Q: The target is DNA-deoxyinosine glycosylase from Flavobacteriaceae.

Target sequence: MKTAFLPFIDSESEIIILGTFPSEKSLDRMEYYGNKQNQFWKLIYDVYETEYESVYSERLLFLKENKVALWDIFQSCERKGSLDSNIMHPEANDFEKLFANYPNLIKIVFSSKNAYNYYKKYVGNNFGKEILIMPSTSGLYASMNYNDKLEIWKKIK

Starting binder: GRRRRYRREIKELRQQLRFQTGEARVYARELRRSPDPDLYYRLQEVQAEIARLVEQIDEVERELRR

Predicted starting complex, target first:
Amino acid sequence: MKTAFLPFIDSESEIIILGTFPSEKSLDRMEYYGNKQNQFWKLIYDVYETEYESVYSERLLFLKENKVALWDIFQSCERKGSLDSNIMHPEANDFEKLFANYPNLIKIVFSSKNAYNYYKKYVGNNFGKEILIMPSTSGLYASMNYNDKLEIWKKIK
Amino acid sequence: GRRRRYRREIKELRQQLRFQTGEARVYARELRRSPDPDLYYRLQEVQAEIARLVEQIDEVERELRR
């Protein structure tokens, strides 16, 4: 049984970015998108036209400045490795409570199509928020080049 | 002056934030080796402190820009 992170969020957050569940590397480092092959951090810095920062604690400050929250769809699950296709017995986070507690959230951004599909299946309610589905930031998703990913990710602003 | 005092405070808070993110990493690794309710509680406290530090730094940075 593996347990996801607590949300990175506060009362000023306007956008929440959801993945399915943290990778093994992310859990090992206690960092969202902690696999160095994952393009998320490079992409999000490029979206906000800000110089990339290699120190994780500084990257949290960057997200706060831009009113961006992070979480995952599943609170717990059983999974071998880091592939979404290996997820078994998932337990979703309580998004009704999340959106009740954080009323400034106006957009739900899914960091992959898989994340959106899991959200729709296990949660189902969008709570009146705008939905954006982004191409995966995983290093395993090589079929779309970086610049094309970036142009789509820019739509979260 | 006021700006130098704020910059010094931000520097100290950033050091505390970096320390806490490191502590979270240590506790998480220990929990993966051996489940421990007290250590899990400490990890949750560290994560809450990270959130508080992020808020404090943002607030002081706003004051510096004023």
């Amino acid at each position: 049984m593996k347990t996801a992170f607590l949300p990175f969020i506060d009362s000023e957050s306007e956008i929440i970015i959801l993945g399915t569940f943290p990778s093994e590397k992310s859990l090992d480092r206690m960092e969202y998108y902690g696999n160095k092959q994952n393009q998320f951090w490079k992409l999000i810095y490029d979206v906000y036209e800000t110089e990339y920062e290699s120190v994780y604690s500084e990257r949290l400050l960057f997200l706060k400045e831009n009113k961006v929250a992070l979480w995952d769809i599943f609170q717990s699950c059983e999974r071998k490795g880091s592939l979404d296709s290996n997820i078994m017995h998932p337990e979703a986070n309580d998004f009704e409570k999340l959106f009740a507690n954080y009323p400034n959230l106006i957009k739900i951004v899914f960091s992959s199509k898989n994340a959106y599909n899991y959200y729709k299946k296990y949660v189902g309610n969008n709570f009146g928020k705008e939905i954006l589905i982004m191409p995966s930031t995983s290093g395993l998703y090589a079929s779309m080049n970086y610049n094309d990913k970036l142009e789509i990710w820019k739509k979260i602003k | 002056g006021r700006r130098r005092r704020y910059r010094r405070e931000i520097k100290e808070l950033r050091q505390q934030l970096r320390f806490q993110t490191g502590e979270a990493r240590v506790y998480a690794r220990e929990l993966r080796r051996s489940p421990d309710p007290d250590l899990y509680y400490r990890l949750q406290e560290v994560q809450a402190e990270i959130a508080r530090l992020v808020e404090q730094i943002d607030e002081v940075e706003r004051e510096l820009r004023r």

A: All structures and effects here come from computed predictions rather than measurement.

Q: The binder's R14, in helix 1, has no reliably placed contacts. If R14->K were made, would predicted binding suffer?

A: No, it would hold about steady. Lysine keeps the positive charge, and the model still cannot settle where the binder sits.

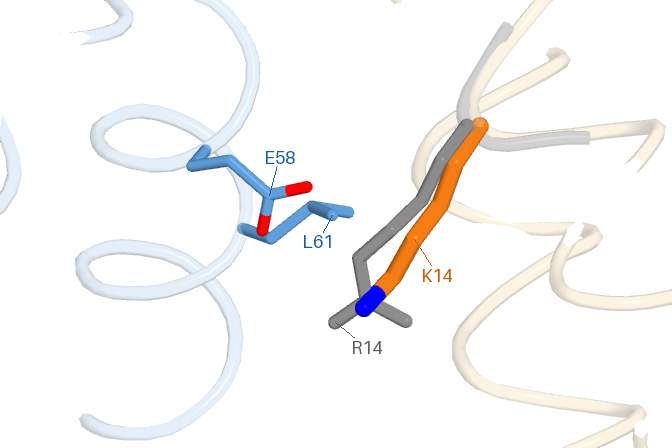
R14->K near the target's E58 and L61, with the old side chain gray, the new one orange and target residues blue. Dashes in these pictures mark polar contacts in a single prediction; the text counts only contacts that most of the models share.

Q: The binder's L17, also in helix 1, has no known partner either. Is the L17->D variant predicted to bind better, worse or the same as the running best?

A: Worse, and the binding mode stays uncertain. Aspartate trades a greasy side chain for a charge and favors helices less, either of which may hurt.

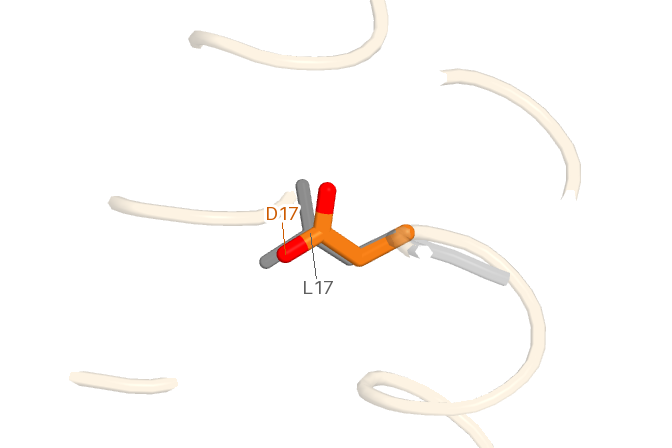
L17->D, with no target residue close enough to draw.

Q: One turn along, the binder's T21 also lacks defined contacts. If I introduce T21->N, does predicted binding go down?

A: Yes, it drops. Asparagine is polar and a poor helix former, but no dependable complex emerges to suggest more than that.

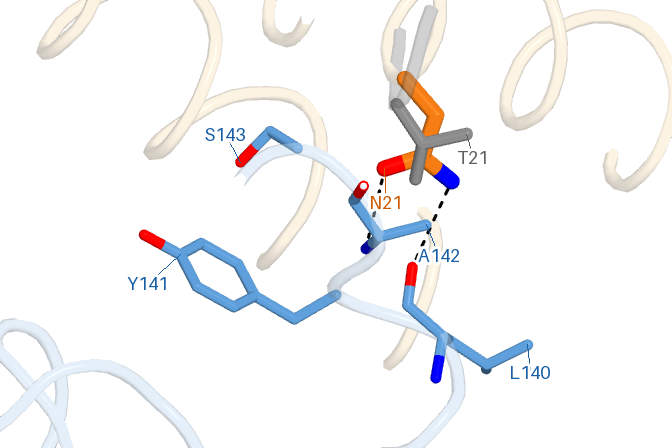
T21->N with the target's L140, Y141, A142 and S143.

Q: Neither A24 nor R32 in the binder's helix 1 has an established contact. What would you expect A24->Q with R32->E to do to binding?

A: Probably weaken it. One adds polar bulk and the other reverses a charge. The placement remains unresolved, and their effects cannot be separated.

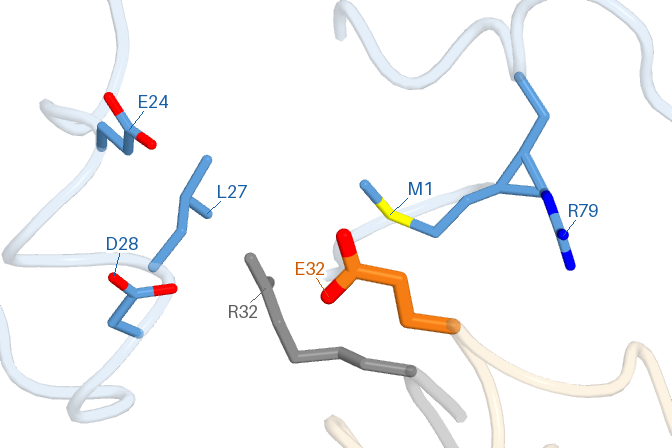
R32->E with the target's M1, E24, L27, D28 and R79.

Q: The binder's L43, in helix 2, is as unplaced as its R14. Where does the variant with R14->E and L43->F land relative to the running best?

A: Below it in the predictions, still without a settled position. Either the reversed charge or the larger ring could be responsible.

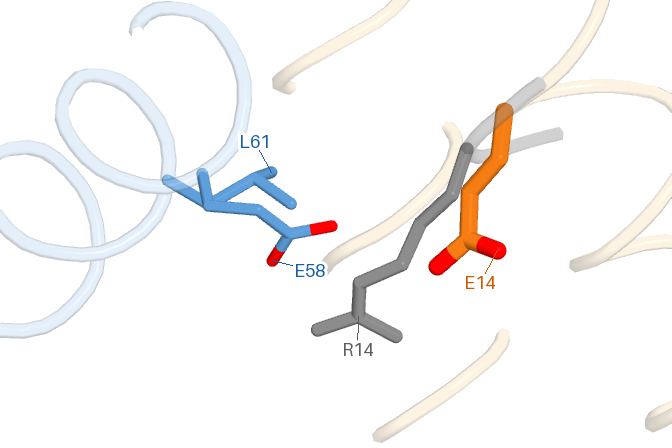
R14->E with the target's E58 and L61.

Q: The binder's I50, in helix 2, has no clear partner. If I50->F were made, would predicted binding suffer?

A: Yes, it would. The ring brings no convincing fit, so there are no contacts to explain the loss.

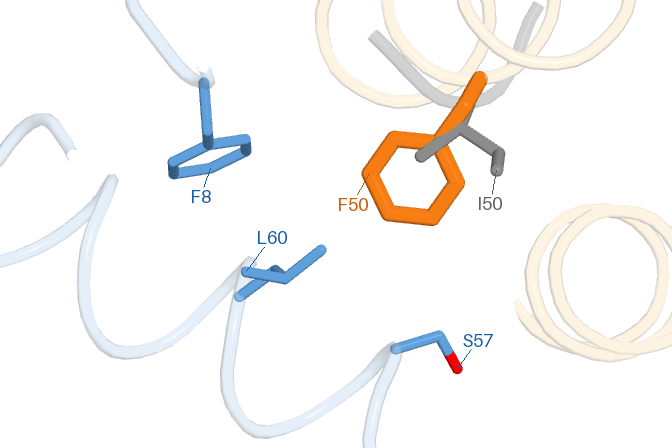
I50->F with the target's F8, S57 and L60.

Q: Back at the binder's L17, still without a known partner, is L17->I predicted to be better, worse or the same?

A: Worse, with the docking still uncertain. Isoleucine and aspartate both suit a helix less than leucine does, which might explain why both lose.

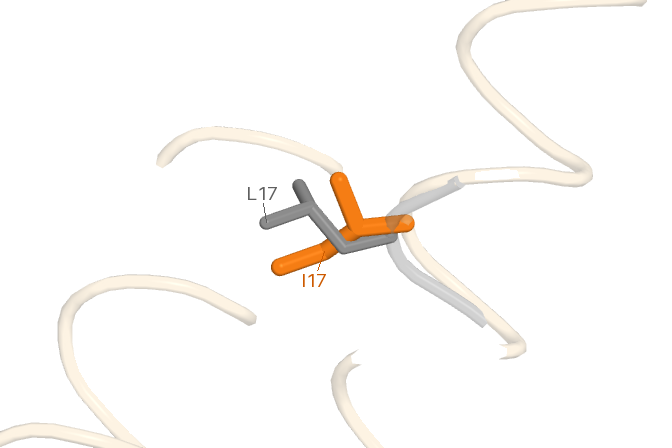
L17->I, with no target residue close enough to draw.

Q: If I introduce R14->E alone, at that unplaced binder arginine, does predicted binding go down?

A: Yes, it drops, and the complex stays ill defined. Since lysine is tolerated and glutamate is not, this position seems to prefer positive charge.

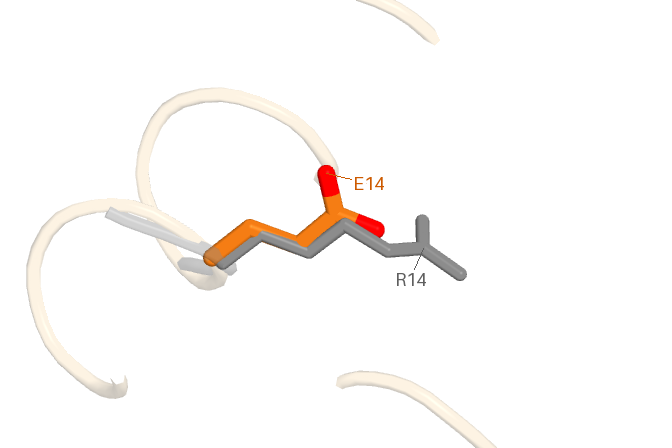
R14->E alone, with no target residue close enough to draw.

Q: The binder's I57 and R62, late in helix 2, have no dependable contacts. What would you expect I57->Y with R62->Y to do to binding?

A: Probably nothing much. The two aromatic rings give no definite binding mode, and the starting design remains the running best.

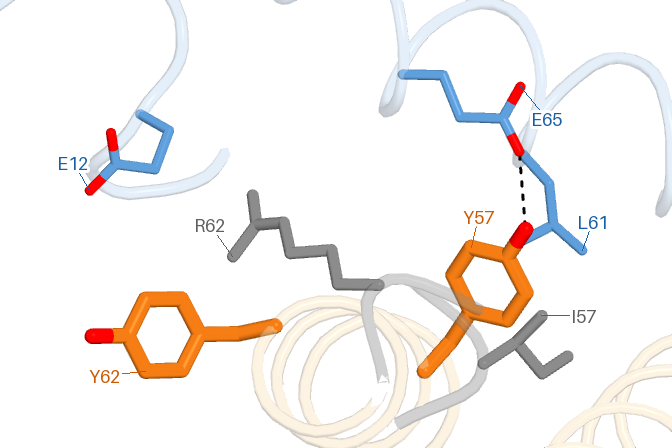
I57->Y and R62->Y with the target's E12, L61 and E65.

Q: Returning to the binder's T21, which has no defined partner, where does T21->L land relative to the running best?

A: Far above it in the predictions. The binder now takes a definite position, with L21 resting against the target's Y56 and S57. Leucine offers more nonpolar surface and favors a helix more than threonine or asparagine, which probably helps seat helix 1. This replacement is carried forward.

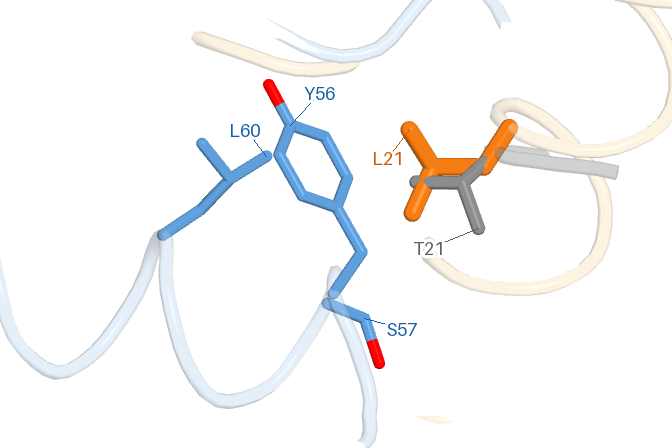
T21->L with the target's Y56, S57 and L60.

Q: The binder's I57 now lies against the target's L61. If I57->M were made, would predicted binding suffer?

A: Yes, it would. Methionine still touches L61, but the binder's Y40, Q44 and V54 lose the target's T3, L6 and L60, respectively. The binder's L21 picks up the target's L60, while its D58 comes against the target's like-charged D10. The longer, more flexible side chain may shift helix 2 unfavorably.

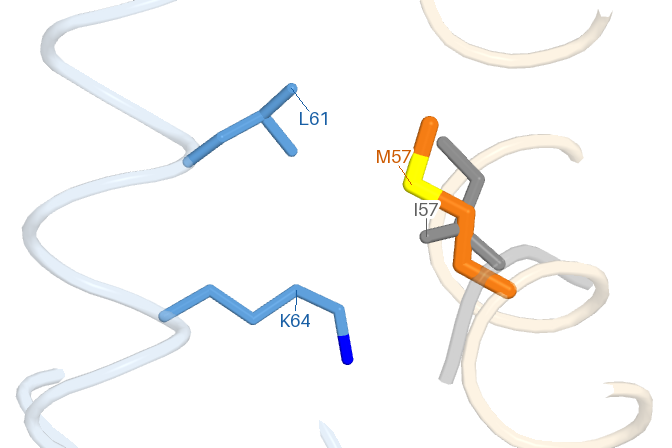
I57->M with the target's L61 and K64.

Q: The binder's L53, in helix 2, makes no consistent contact with the target. Is L53->A predicted to be better, worse or the same?

A: Better, and it joins the running best. Alanine makes no consistent contact either, so the interface does not explain the gain. Perhaps the smaller side chain changes how the binder's helices sit together.

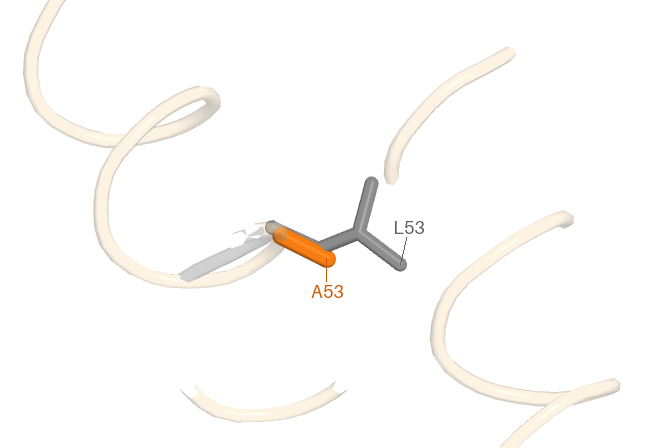
L53->A, with no target residue close enough to draw.

Q: The binder's D58, in helix 2, touches the target's K64 and sits near its like-charged E12. If I introduce D58->N, does predicted binding go down?

A: Yes, it drops sharply. N58 still touches K64, the repulsion from E12 is gone, and the binder's R32 gains a salt bridge to the target's E24. Those changes do not account for the loss. Possibly a negative charge beside K64 is worth more than the repulsion costs.

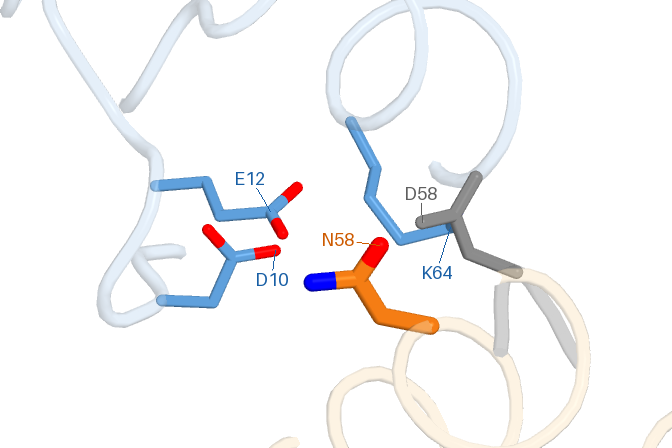
D58->N with the target's D10, E12 and K64.

Q: The binder's Q47, in helix 2, hydrogen bonds to the backbone of the target's L6 and nestles against its L6 and M30. What would you expect Q47->E to do to binding?

A: Probably weaken it greatly. The model can no longer place the binder with confidence. Glutamate has nearly the same shape, but it cannot donate a hydrogen bond as the amide can, and it would put a charge between nonpolar side chains. Either could explain the loss.

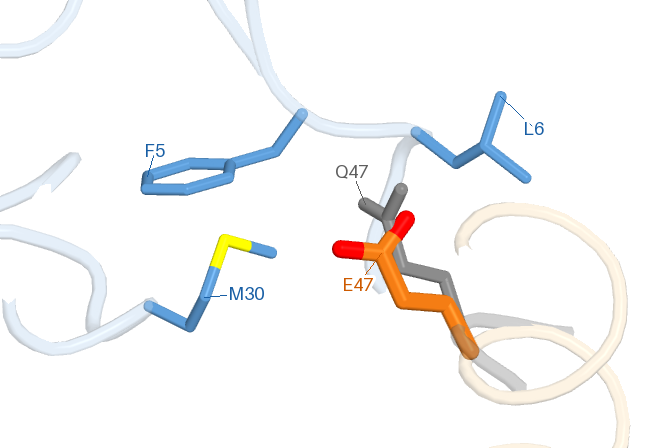
Q47->E with the target's F5, L6 and M30.

Q: The binder's L17 touches the target's S57, and its A48, in helix 2, just grazes the target's L6. Where does the variant with L17->F and A48->L land?

A: Far below the running best in the predictions, with no reliable binding mode left. Both replacements add bulk and could crowd the interface, but this variant cannot tell them apart.

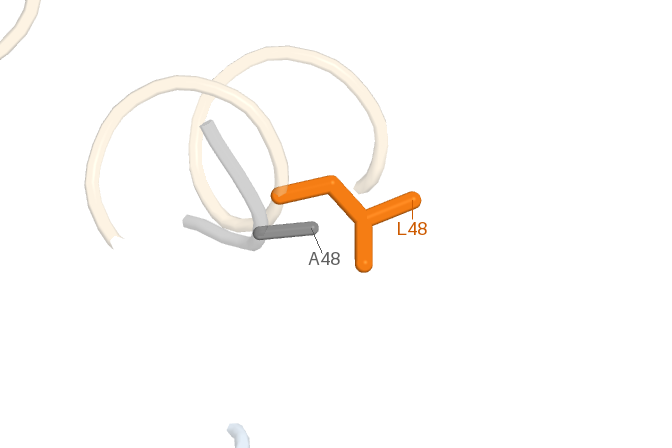
A48->L, with no target residue close enough to draw.

Q: The binder's L21 rests on the target's Y56 and S57, and its Q44, in helix 2, brushes the target's L6. If L21->F and Q44->M were made, would predicted binding suffer?

A: Yes, badly. F21 keeps both partners and adds the target's L60, while M44 has no lasting contact. Elsewhere, the binder's Q47 loses its backbone hydrogen bond, its R25 leaves the target's M30, and its D58 nears the target's D10. Helix 1 gains contacts with the target's V55 and L61, so the binder appears to slide, perhaps at the cost of more valuable interactions. Neither replacement can be singled out.

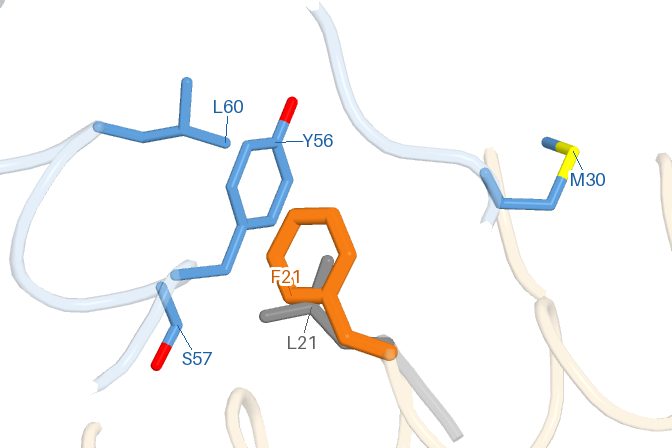
L21->F with the target's M30, Y56, S57 and L60.

Q: The binder's L17 touches the target's S57, while its A51, in helix 2, has no regular partner. Is the variant with L17->F and A51->F predicted to be better, worse or the same?

A: Better, and both are carried forward. F17 covers the target's Y56, S57 and L60, and F51 settles among its L6, P7, F8, Y32 and L60. The binder's L21 moves from Y56 and S57 to the target's M30. Its D58 gains the target's L61 as its R14 lets go, and its R25 nears the target's R29.

The two rings probably bury a largely nonpolar patch that smaller side chains leave open, though neither can take the credit alone. Since F17 is accommodated here, A48->L becomes the likelier culprit in the earlier pairing.

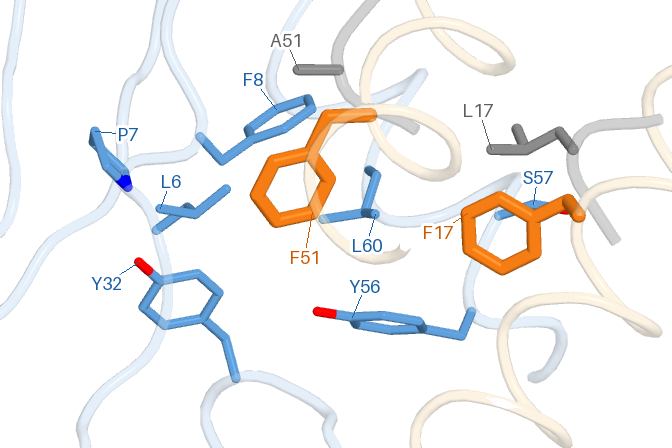
A51->F and L17->F with the target's L6, P7, F8, Y32, Y56, S57 and L60.

Q: The binder's R25, in helix 1, touches the target's R29 and M30, hydrogen bonds to that arginine's backbone, and forms a salt bridge with the target's E31. If I introduce R25->Q, does predicted binding go down?

A: No, it holds about steady, so the running best keeps R25. Glutamine preserves the hydrogen bond and the packing, and the binder's L21 now also touches E31. Losing the salt bridge may be offset by removing a positive charge next to R29.

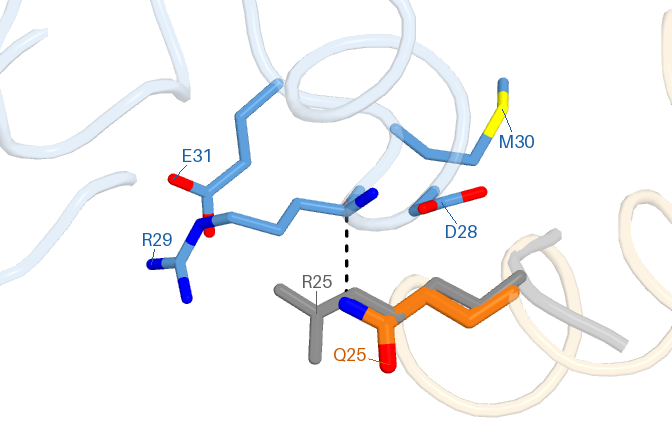
R25->Q with the target's D28, R29, M30 and E31.

Q: Which design is best overall?

A: The one carrying T21->L, L53->A, L17->F and A51->F. It has a confidently modelled interface and is predicted to bind far better than the start.

Its sequence is: GRRRRYRREIKELRQQFRFQLGEARVYARELRRSPDPDLYYRLQEVQAEIFRAVEQIDEVERELRR

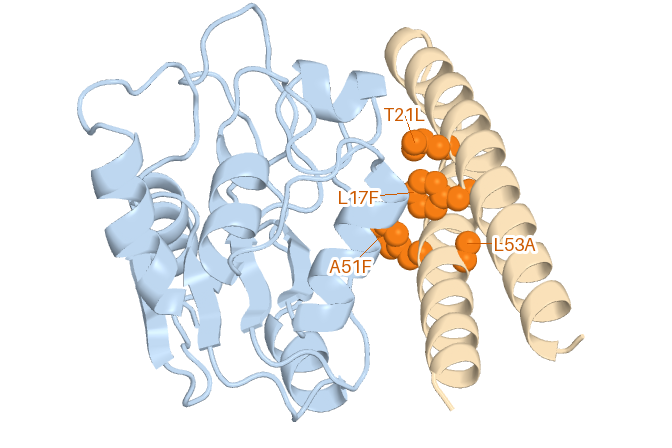
The whole final complex, with the target pale blue, the binder pale orange and side chains that differ from the start as orange spheres.

Q: What does this target want from a binder?

A: The predictions favor a nonpolar center spread across both helices. The binder's F17 covers the target's Y56, S57 and L60, while its F51 and V54 cover the patch around the target's F8 and L60. Leucine is favored over threonine or asparagine at binder position 21, where it joins the binder's A24 and A28 around the target's M30.

Beside that center, they favor a neutral amide at binder position 47 to hydrogen bond with the backbone of the target's L6. Arginine or glutamine at 25 can do the same with the target's R29. At the edge, they favor aspartate at 58, which ends up in a salt bridge with the target's K64, and a positive charge at 14, facing the target's E58. The binder's R32 and R62 also pair with the target's D28 and E12, though neither is tested alone. Alanine is favored over leucine at 53, away from the interface.

The predictions argue against glutamate at binder positions 14 and 47, asparagine at 58 and methionine at 57. Extra bulk at 48, or F21 together with M44, also looks risky. Larger hydrophobic side chains seem to pay only where the target has room for them and the neighboring polar contacts survive.